User: The target is a bacterial guanylate kinase.

Target sequence: MSAKTSKFAKKGLIIVTSAPSGAGKTTICRKLLKRLENTVASVSVTTRKPRGQEKNSKDYFFVSDKIFRNMASRNEFAEWALVHGHYYGTPKKLLENTINRGKNIILVIDVQGGEKIKKLYPGEVFVFIVPPSKKALRQRLIKRAQDSSTTIDMRLRNAEKEMSYARDYDYLVVNDKIDEAVNKVIAIVTAEKCRITRMPDSQLKLR

Starting minibinder: MDEDKEQLRDLMRALSKMMSREYQEFLQEIKGYSPAERRRLIRDFDSEMRSFFKSMEKLAKDFGLEDDFDDFFPYN

Computed backbone of the complex, before any changes:
């Protein structure tokens, strides 16, 4: 049996995806995980309660505010933020363990978290996902929720604010047709894995 | 009844289950490697696991669960 070239010689990618509410980032992430090899999603820690069929350790690690604050004070998060009244955080040791094993990890986080990840890991992959128009976003928000028109207007204003952070990201992907958006993210990931700066010296030799 | 303690127990069980799954997947991934390379990769993984366990042990101590810690993470 011949020895295989170790995939652990090359770190996996951190793939940060951010998007305004209603732009479909969760659905895109789910489809990416089915099509990208050697890739997992980060399981965030949150202080909000589970919704519907959400399960601990699969969708989120659900904790109290007290536990979350204790973890934050001990620097257990690579990033954390207050998002719509609840805390969310990315466990740092789990993130680093994953990429050190050569697996890619997808972070589905807000722009506050994305900024913090960029400070810690500036050479990683930052993708901002947008709806094709304000009209399309409004229709998706109406379709998803039984919210009042006032609440939908507030969500649209929040989306505009989040859009102002797009220039801090590396890539913009418009989600009009979901499979086309997924194809674009896959193309981005494929290209990023080809960067010379990510190659071990052994791979740069023609011997 | 200390609700924070019960939530922390649930977190510790969830993390332990996830890390056990990650370890089993890791062992499968390295089956094709030479014996020497497998030993090195396992050593590196175990080092990262011990760092994670130490962080969780400190968290458990802050909430009075240090005596229960080995029930959550039996390979430390």
């Amino acid at each position: 049996m011949s020895a295989k070239t170790s995939k652990f010689a090359k770190k996996g990618l951190i793939i940060v995806t951010s998007a305004p509410s209603g732009a479909g980032k969760t659905t895109i992430c789910r489809k990416l995980l089915k099509r990208l090899e050697n890739t997992v999603a980060s399981v965030s820690v949150t202080t909000r309660k589970p919704r519907g069929q959400e399960k601990n350790s699969k969708d989120y690690f659900f904790v109290s505010d007290k536990i979350f604050r204790n973890m934050a004070s001990r620097n257990e998060f690579a990033e954390w933020a207050l998002v719509h009244g609840h805390y969310y955080g990315t466990p740092k040791k789990l993130l680093e363990n994953t990429i050190n094993r050569g697996k890619n990890i997808i972070l589905v986080i807000d722009v506050q978290g994305g900024e913090k990840i960029k400070k810690l890991y500036p050479g990683e992959v930052f993708v901002f996902i947008v709806p094709p128009s304000k009209k399309a976003l409004r229709q998706r928000l109406i379709k998803r929720a039984q919210d009042s028109s006032t609440t939908i207007d507030m969500r649209l204003r929040n989306a505009e604010k989040e859009m102002s952070y797009a220039r801090d990201y590396d890539y913009l992907v418009v989600n009009d047709k979901i499979d086309e958006a997924v194809n674009k993210v896959i193309a981005i990931v494929t290209a990023e894995k080809c960067r010379i700066t990510r190659m071990p010296d052994s791979q740069l030799k023609l011997r | 009844m200390d609700e924070d303690k019960e939530q922390l127990r649930d977190l510790m069980r969830a993390l332990s289950k996830m890390m056990s799954r990650e370890y089993q997947e890791f062992l499968q991934e390295i089956k094709g490697y030479s014996p020497a390379e497998r030993r090195r990769l396992i050593r590196d993984f175990d080092s990262e696991m011990r760092s994670f366990f130490k962080s969780m042990e400190k968290l458990a101590k802050d909430f009075g669960l240090e005596d229960d810690f080995d029930d959550f993470f039996p390979y430390n």

Model: Every structure and binding outcome here comes from computation rather than experiment.

User: Would ordering L11F give me a better binder than I have now?

Model: Yes, a better predicted binder. In the binder's first helix, L11 rests against target F61 and V63. F11 keeps both and reaches target M71, suggesting that the larger ring fills this hydrophobic patch more fully. This variant becomes the reference, the best design so far, on which trials build.

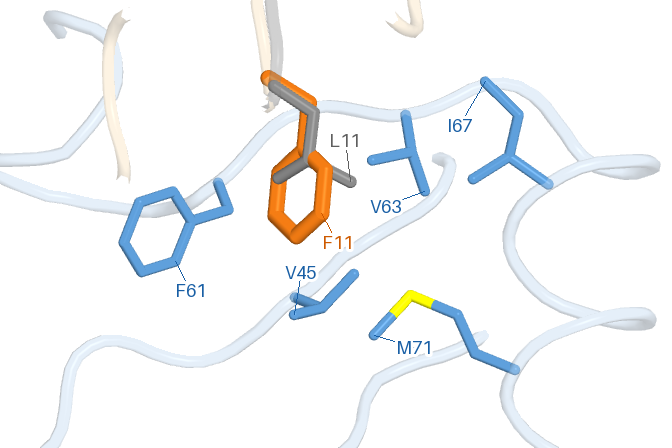
L11F, with the old side chain gray, the new one orange, and target residues including F61, V63 and M71 blue. Only one of the repeated predictions is pictured each time, with dashes for its possible hydrogen bonds; the discussion ignores those that don't recur across predictions.

User: Is binding to the target preserved in the F52A variant?

Model: No, predicted binding is reduced. F52, in the binder's second helix, lies against target K93 and L94, whereas alanine only grazes K93. Removing the ring probably leaves a gap, so the reference keeps F52.

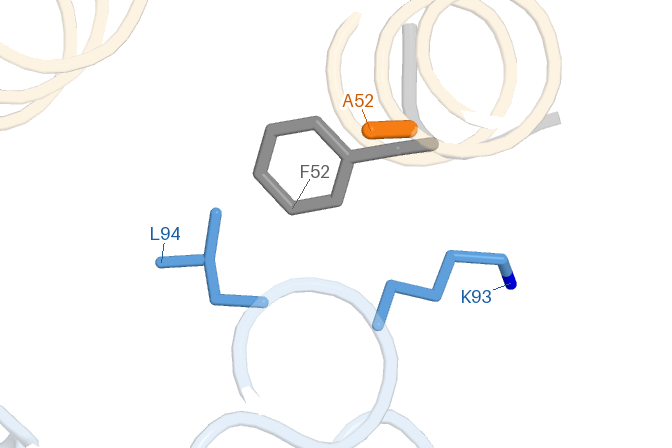
F52A beside target K93 and L94.

User: Can D62T be regarded as beneficial for engagement of the target?

Model: No, it is predicted to be inconsequential. Binder D62 forms a hydrogen bond to target N70 and a salt bridge with R74. Neutral threonine makes just a hydrogen bond to R74, which may be compensation enough. D62 stays.

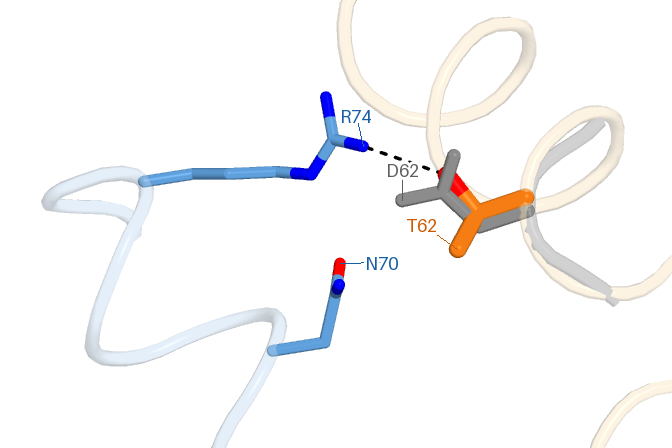
D62T beside target N70 and R74.

User: Up, down, or flat: binding after F11M?

Model: Down, in the prediction. Methionine retains target F61 but loses V63 and M71, and nearby binder A14 loses contact with target N56 and F61. A flexible chain seems to cover this patch less well than a broad ring. F11 stays.

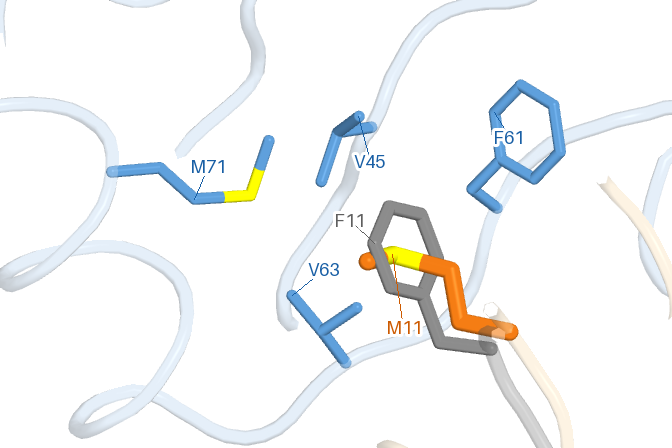
F11M beside target F61, V63 and M71.

User: Would ordering D4E+F45M+L59Y give me a better binder?

Model: No, it is predicted to be far worse. In the reference, binder D4 meets target S64 and K66, binder F45 leans on target R101, and binder L59 sits against target N70 and M71. The variant cannot be placed reliably, so its contacts offer no explanation and no single substitution can be blamed. None is kept.

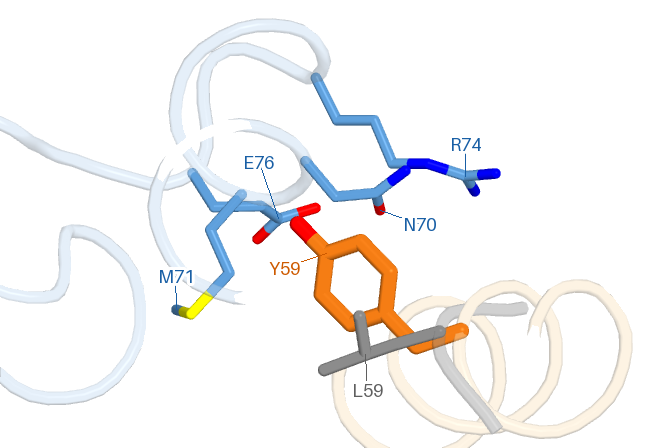
L59Y with target N70, M71, R74 and E76.

User: Is binding preserved with F63L?

Model: No, modelled binding is reduced. Binder F63 lies across K66, I67 and N70 on a target helix, which leucine only brushes. Binder L59 also loses target M71, and binder D62 its hydrogen bond to N70. Despite gains elsewhere, the ring's reach appears to matter, and F63 stays.

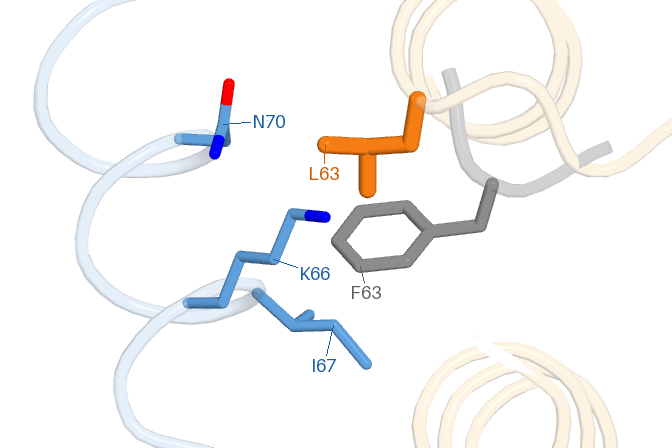
F63L beside target K66, I67 and N70.

User: Can Q7M+A14N+F26Q be regarded as beneficial?

Model: No, it is computed to be detrimental. Binder M7 touches target V63 and S64 but lacks glutamine's hydrogen bond to the S64 backbone. Binder N14 keeps target S57 while losing N56 and F61, and binder Q26 engages target R101 more than F26 does. The losses may outweigh the gains, but the substitutions' effects cannot be separated. The reference is unchanged.

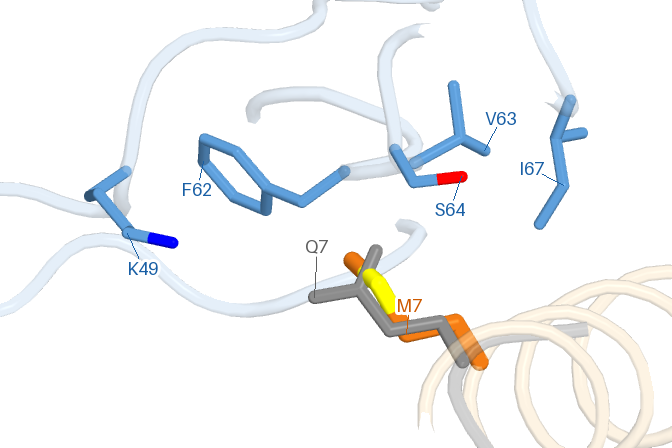
Q7M near target V63, S64 and I67.

User: Up, down, or flat after L8K+F11V+A14L?

Model: Far down, by prediction. In the reference, binder L8 contacts target I67, binder F11 covers the hydrophobic patch, and binder A14 nestles against target N56, S57 and F61. Added charge, lost bulk and crowding could each hurt, but the variant has no dependable modelled placement to show which does. All are discarded.

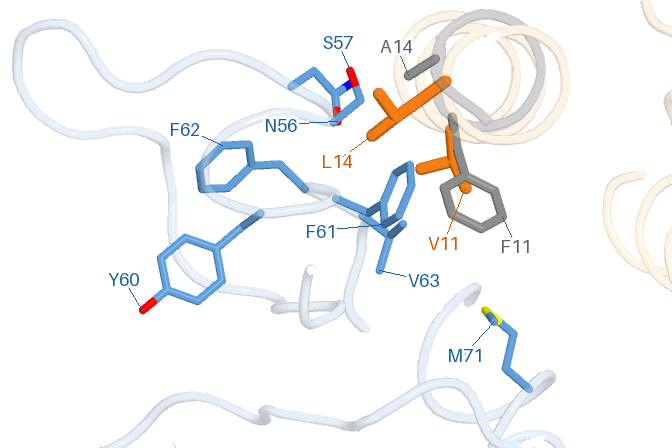
A14L and F11V overlaid on the reference pose, near target N56, S57, F61, V63 and M71.

User: Would M18Y give me a better binder than I have now?

Model: Yes, it is expected to bind better. Both side chains contact target F61 and L94, so the aromatic ring may simply fit that surface more snugly. Nearby, binder R21 gains hydrogen bonding to target S57, which could also help. Y18 joins F11 in the reference.

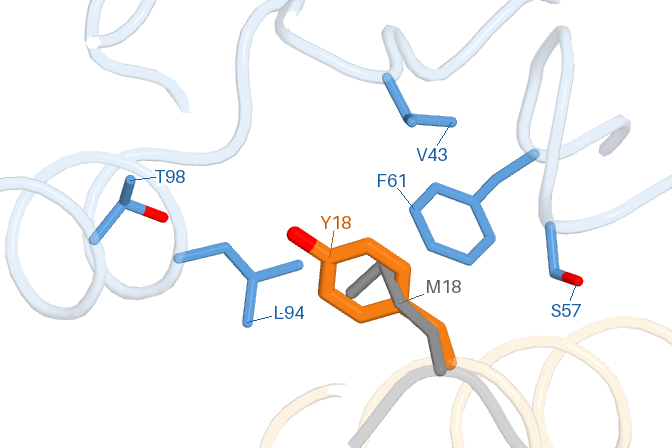
M18Y near target S57, F61 and L94.

User: Is binding preserved in the L15M variant?

Model: Yes, predicted binding is essentially preserved. Binder L15 touches target F61, and methionine, also hydrophobic, adds target L94. The extra contact brings no clear benefit, so L15 stays.

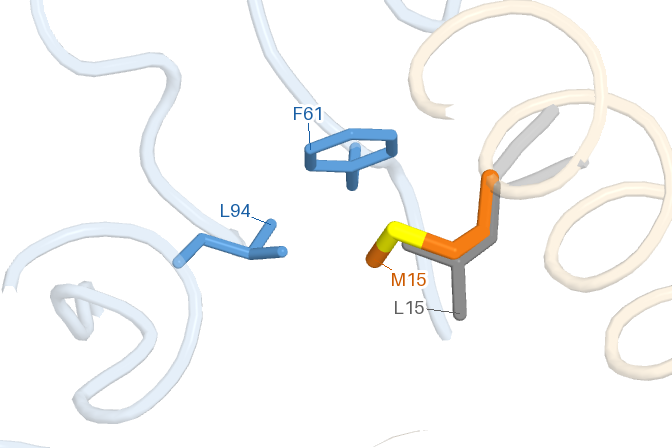
L15M beside target F61 and L94.

User: Is D44Q beneficial for engaging the target?

Model: No, the modelled effect is inconsequential. Neither side chain at this position in the binder's second helix makes a lasting target contact, which probably explains why removing the charge matters little. D44 stays.

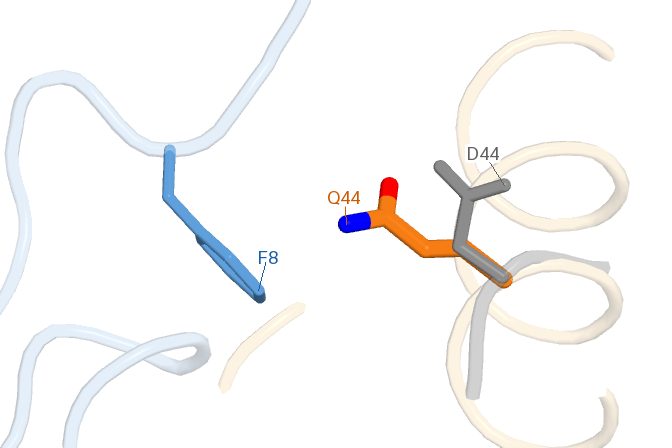
D44Q with target F8.

User: Up, down, or flat: binding after Q7K+K58R+D68E?

Model: Up, as computed. Binder K7 still touches target S64 but loses the backbone hydrogen bond. Binder K58 skims target R74, while its replacement R58 sits near target R74 and K93, all positively charged. Position 68, in the binder's third helix, has no stable target contact before or after. These contacts do not explain the gain, and the substitutions enter the reference as a group.

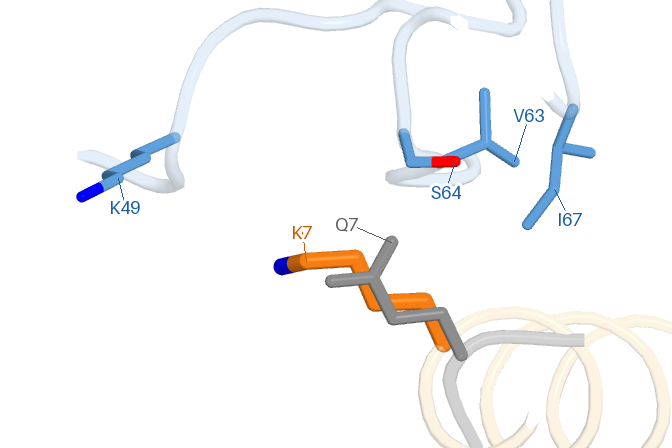
Q7K near target V63, S64 and I67.

User: Would ordering L41F get me a better binder?

Model: No, an equivalent one, by prediction. Leucine and phenylalanine both rest on target F8, so the smaller hydrophobic side chain seems sufficient. L41 stays.

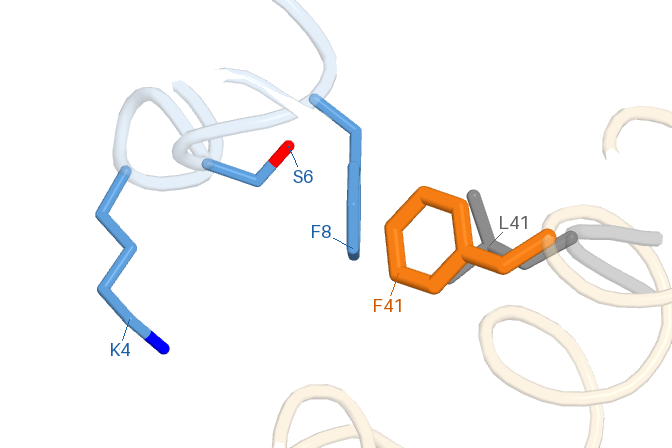
L41F near target K4, S6 and F8.

User: Is binding preserved with E25D?

Model: Yes, it is expected to be essentially preserved. Binder E25 forms a salt bridge with target K103, while the shorter aspartate hardly reaches target R101 and K103. That bridge may contribute little, as is common where water competes for the charges. E25 stays.

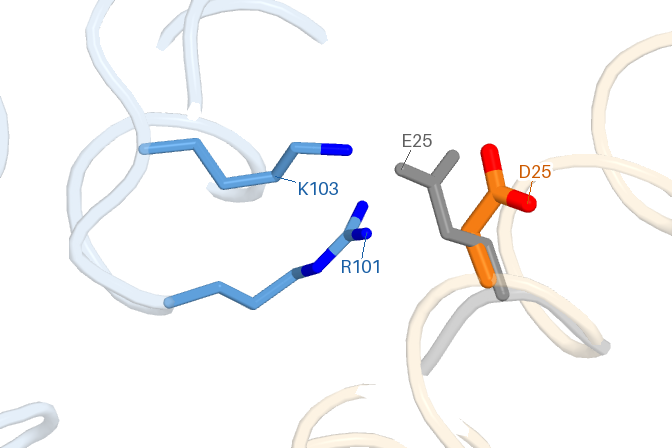
E25D beside target R101 and K103.

User: Can L8Y+E29I+D62W be regarded as beneficial?

Model: No, it is predicted to be strongly detrimental. Binder Y8 only grazes target I67, where L8 sits closely. Binder I29 gives up salt bridges to target R101 and K103 for a faint touch on F8. Binder W62 loses the polar links to target N70 and R74, merely skimming K66 and N70. Binder D4 also loses target S64 and K66. Looser packing and lost polar contacts may both contribute, though no substitution is isolated. None is kept.

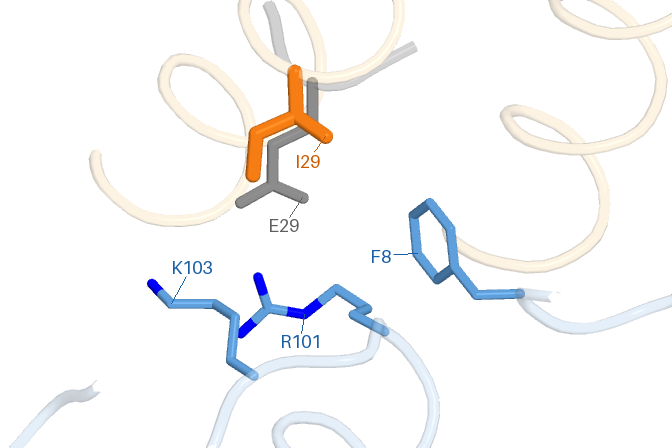
E29I near target F8, R101 and K103.

User: Which design is best overall?

Model: The one carrying Q7K+L11F+M18Y+K58R+D68E, which is predicted to bind far better than the starting design.

Final sequence: MDEDKEKLRDFMRALSKYMSREYQEFLQEIKGYSPAERRRLIRDFDSEMRSFFKSMERLAKDFGLEDEFDDFFPYN

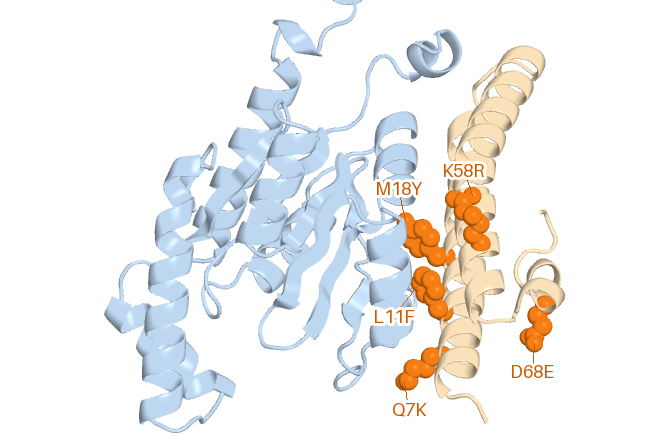
The final complex, with the target pale blue, the binder pale orange, and side chains that differ from the start as orange spheres.

User: What does this target want from a binder?

Model: The predictions favor aromatic side chains at the heart of the interface: binder F11 on target F61, V63 and M71; binder Y18 on target F61 and L94; binder F52 on target K93 and L94; and binder F63 on target K66, I67 and N70. Each outperforms the nonaromatic alternatives compared singly at its position. At binder positions 15 and 41, leucine appears sufficient.

Around that core, the binder's acidic side chains meet target R74, R101 and K103, although the salt bridge from either binder E25 or D62 can go with little predicted cost. Binder K7, R58 and E68 are favored together, for reasons the contacts leave open.

The predictions argue against replacing the core rings with smaller or more flexible side chains. More tentatively, because the evidence comes from combined substitutions, they favor keeping the binder's L8 and L59 as leucines, A14 small, F45 aromatic and E29 acidic, and avoiding several simultaneous changes in size or polarity at established contacts.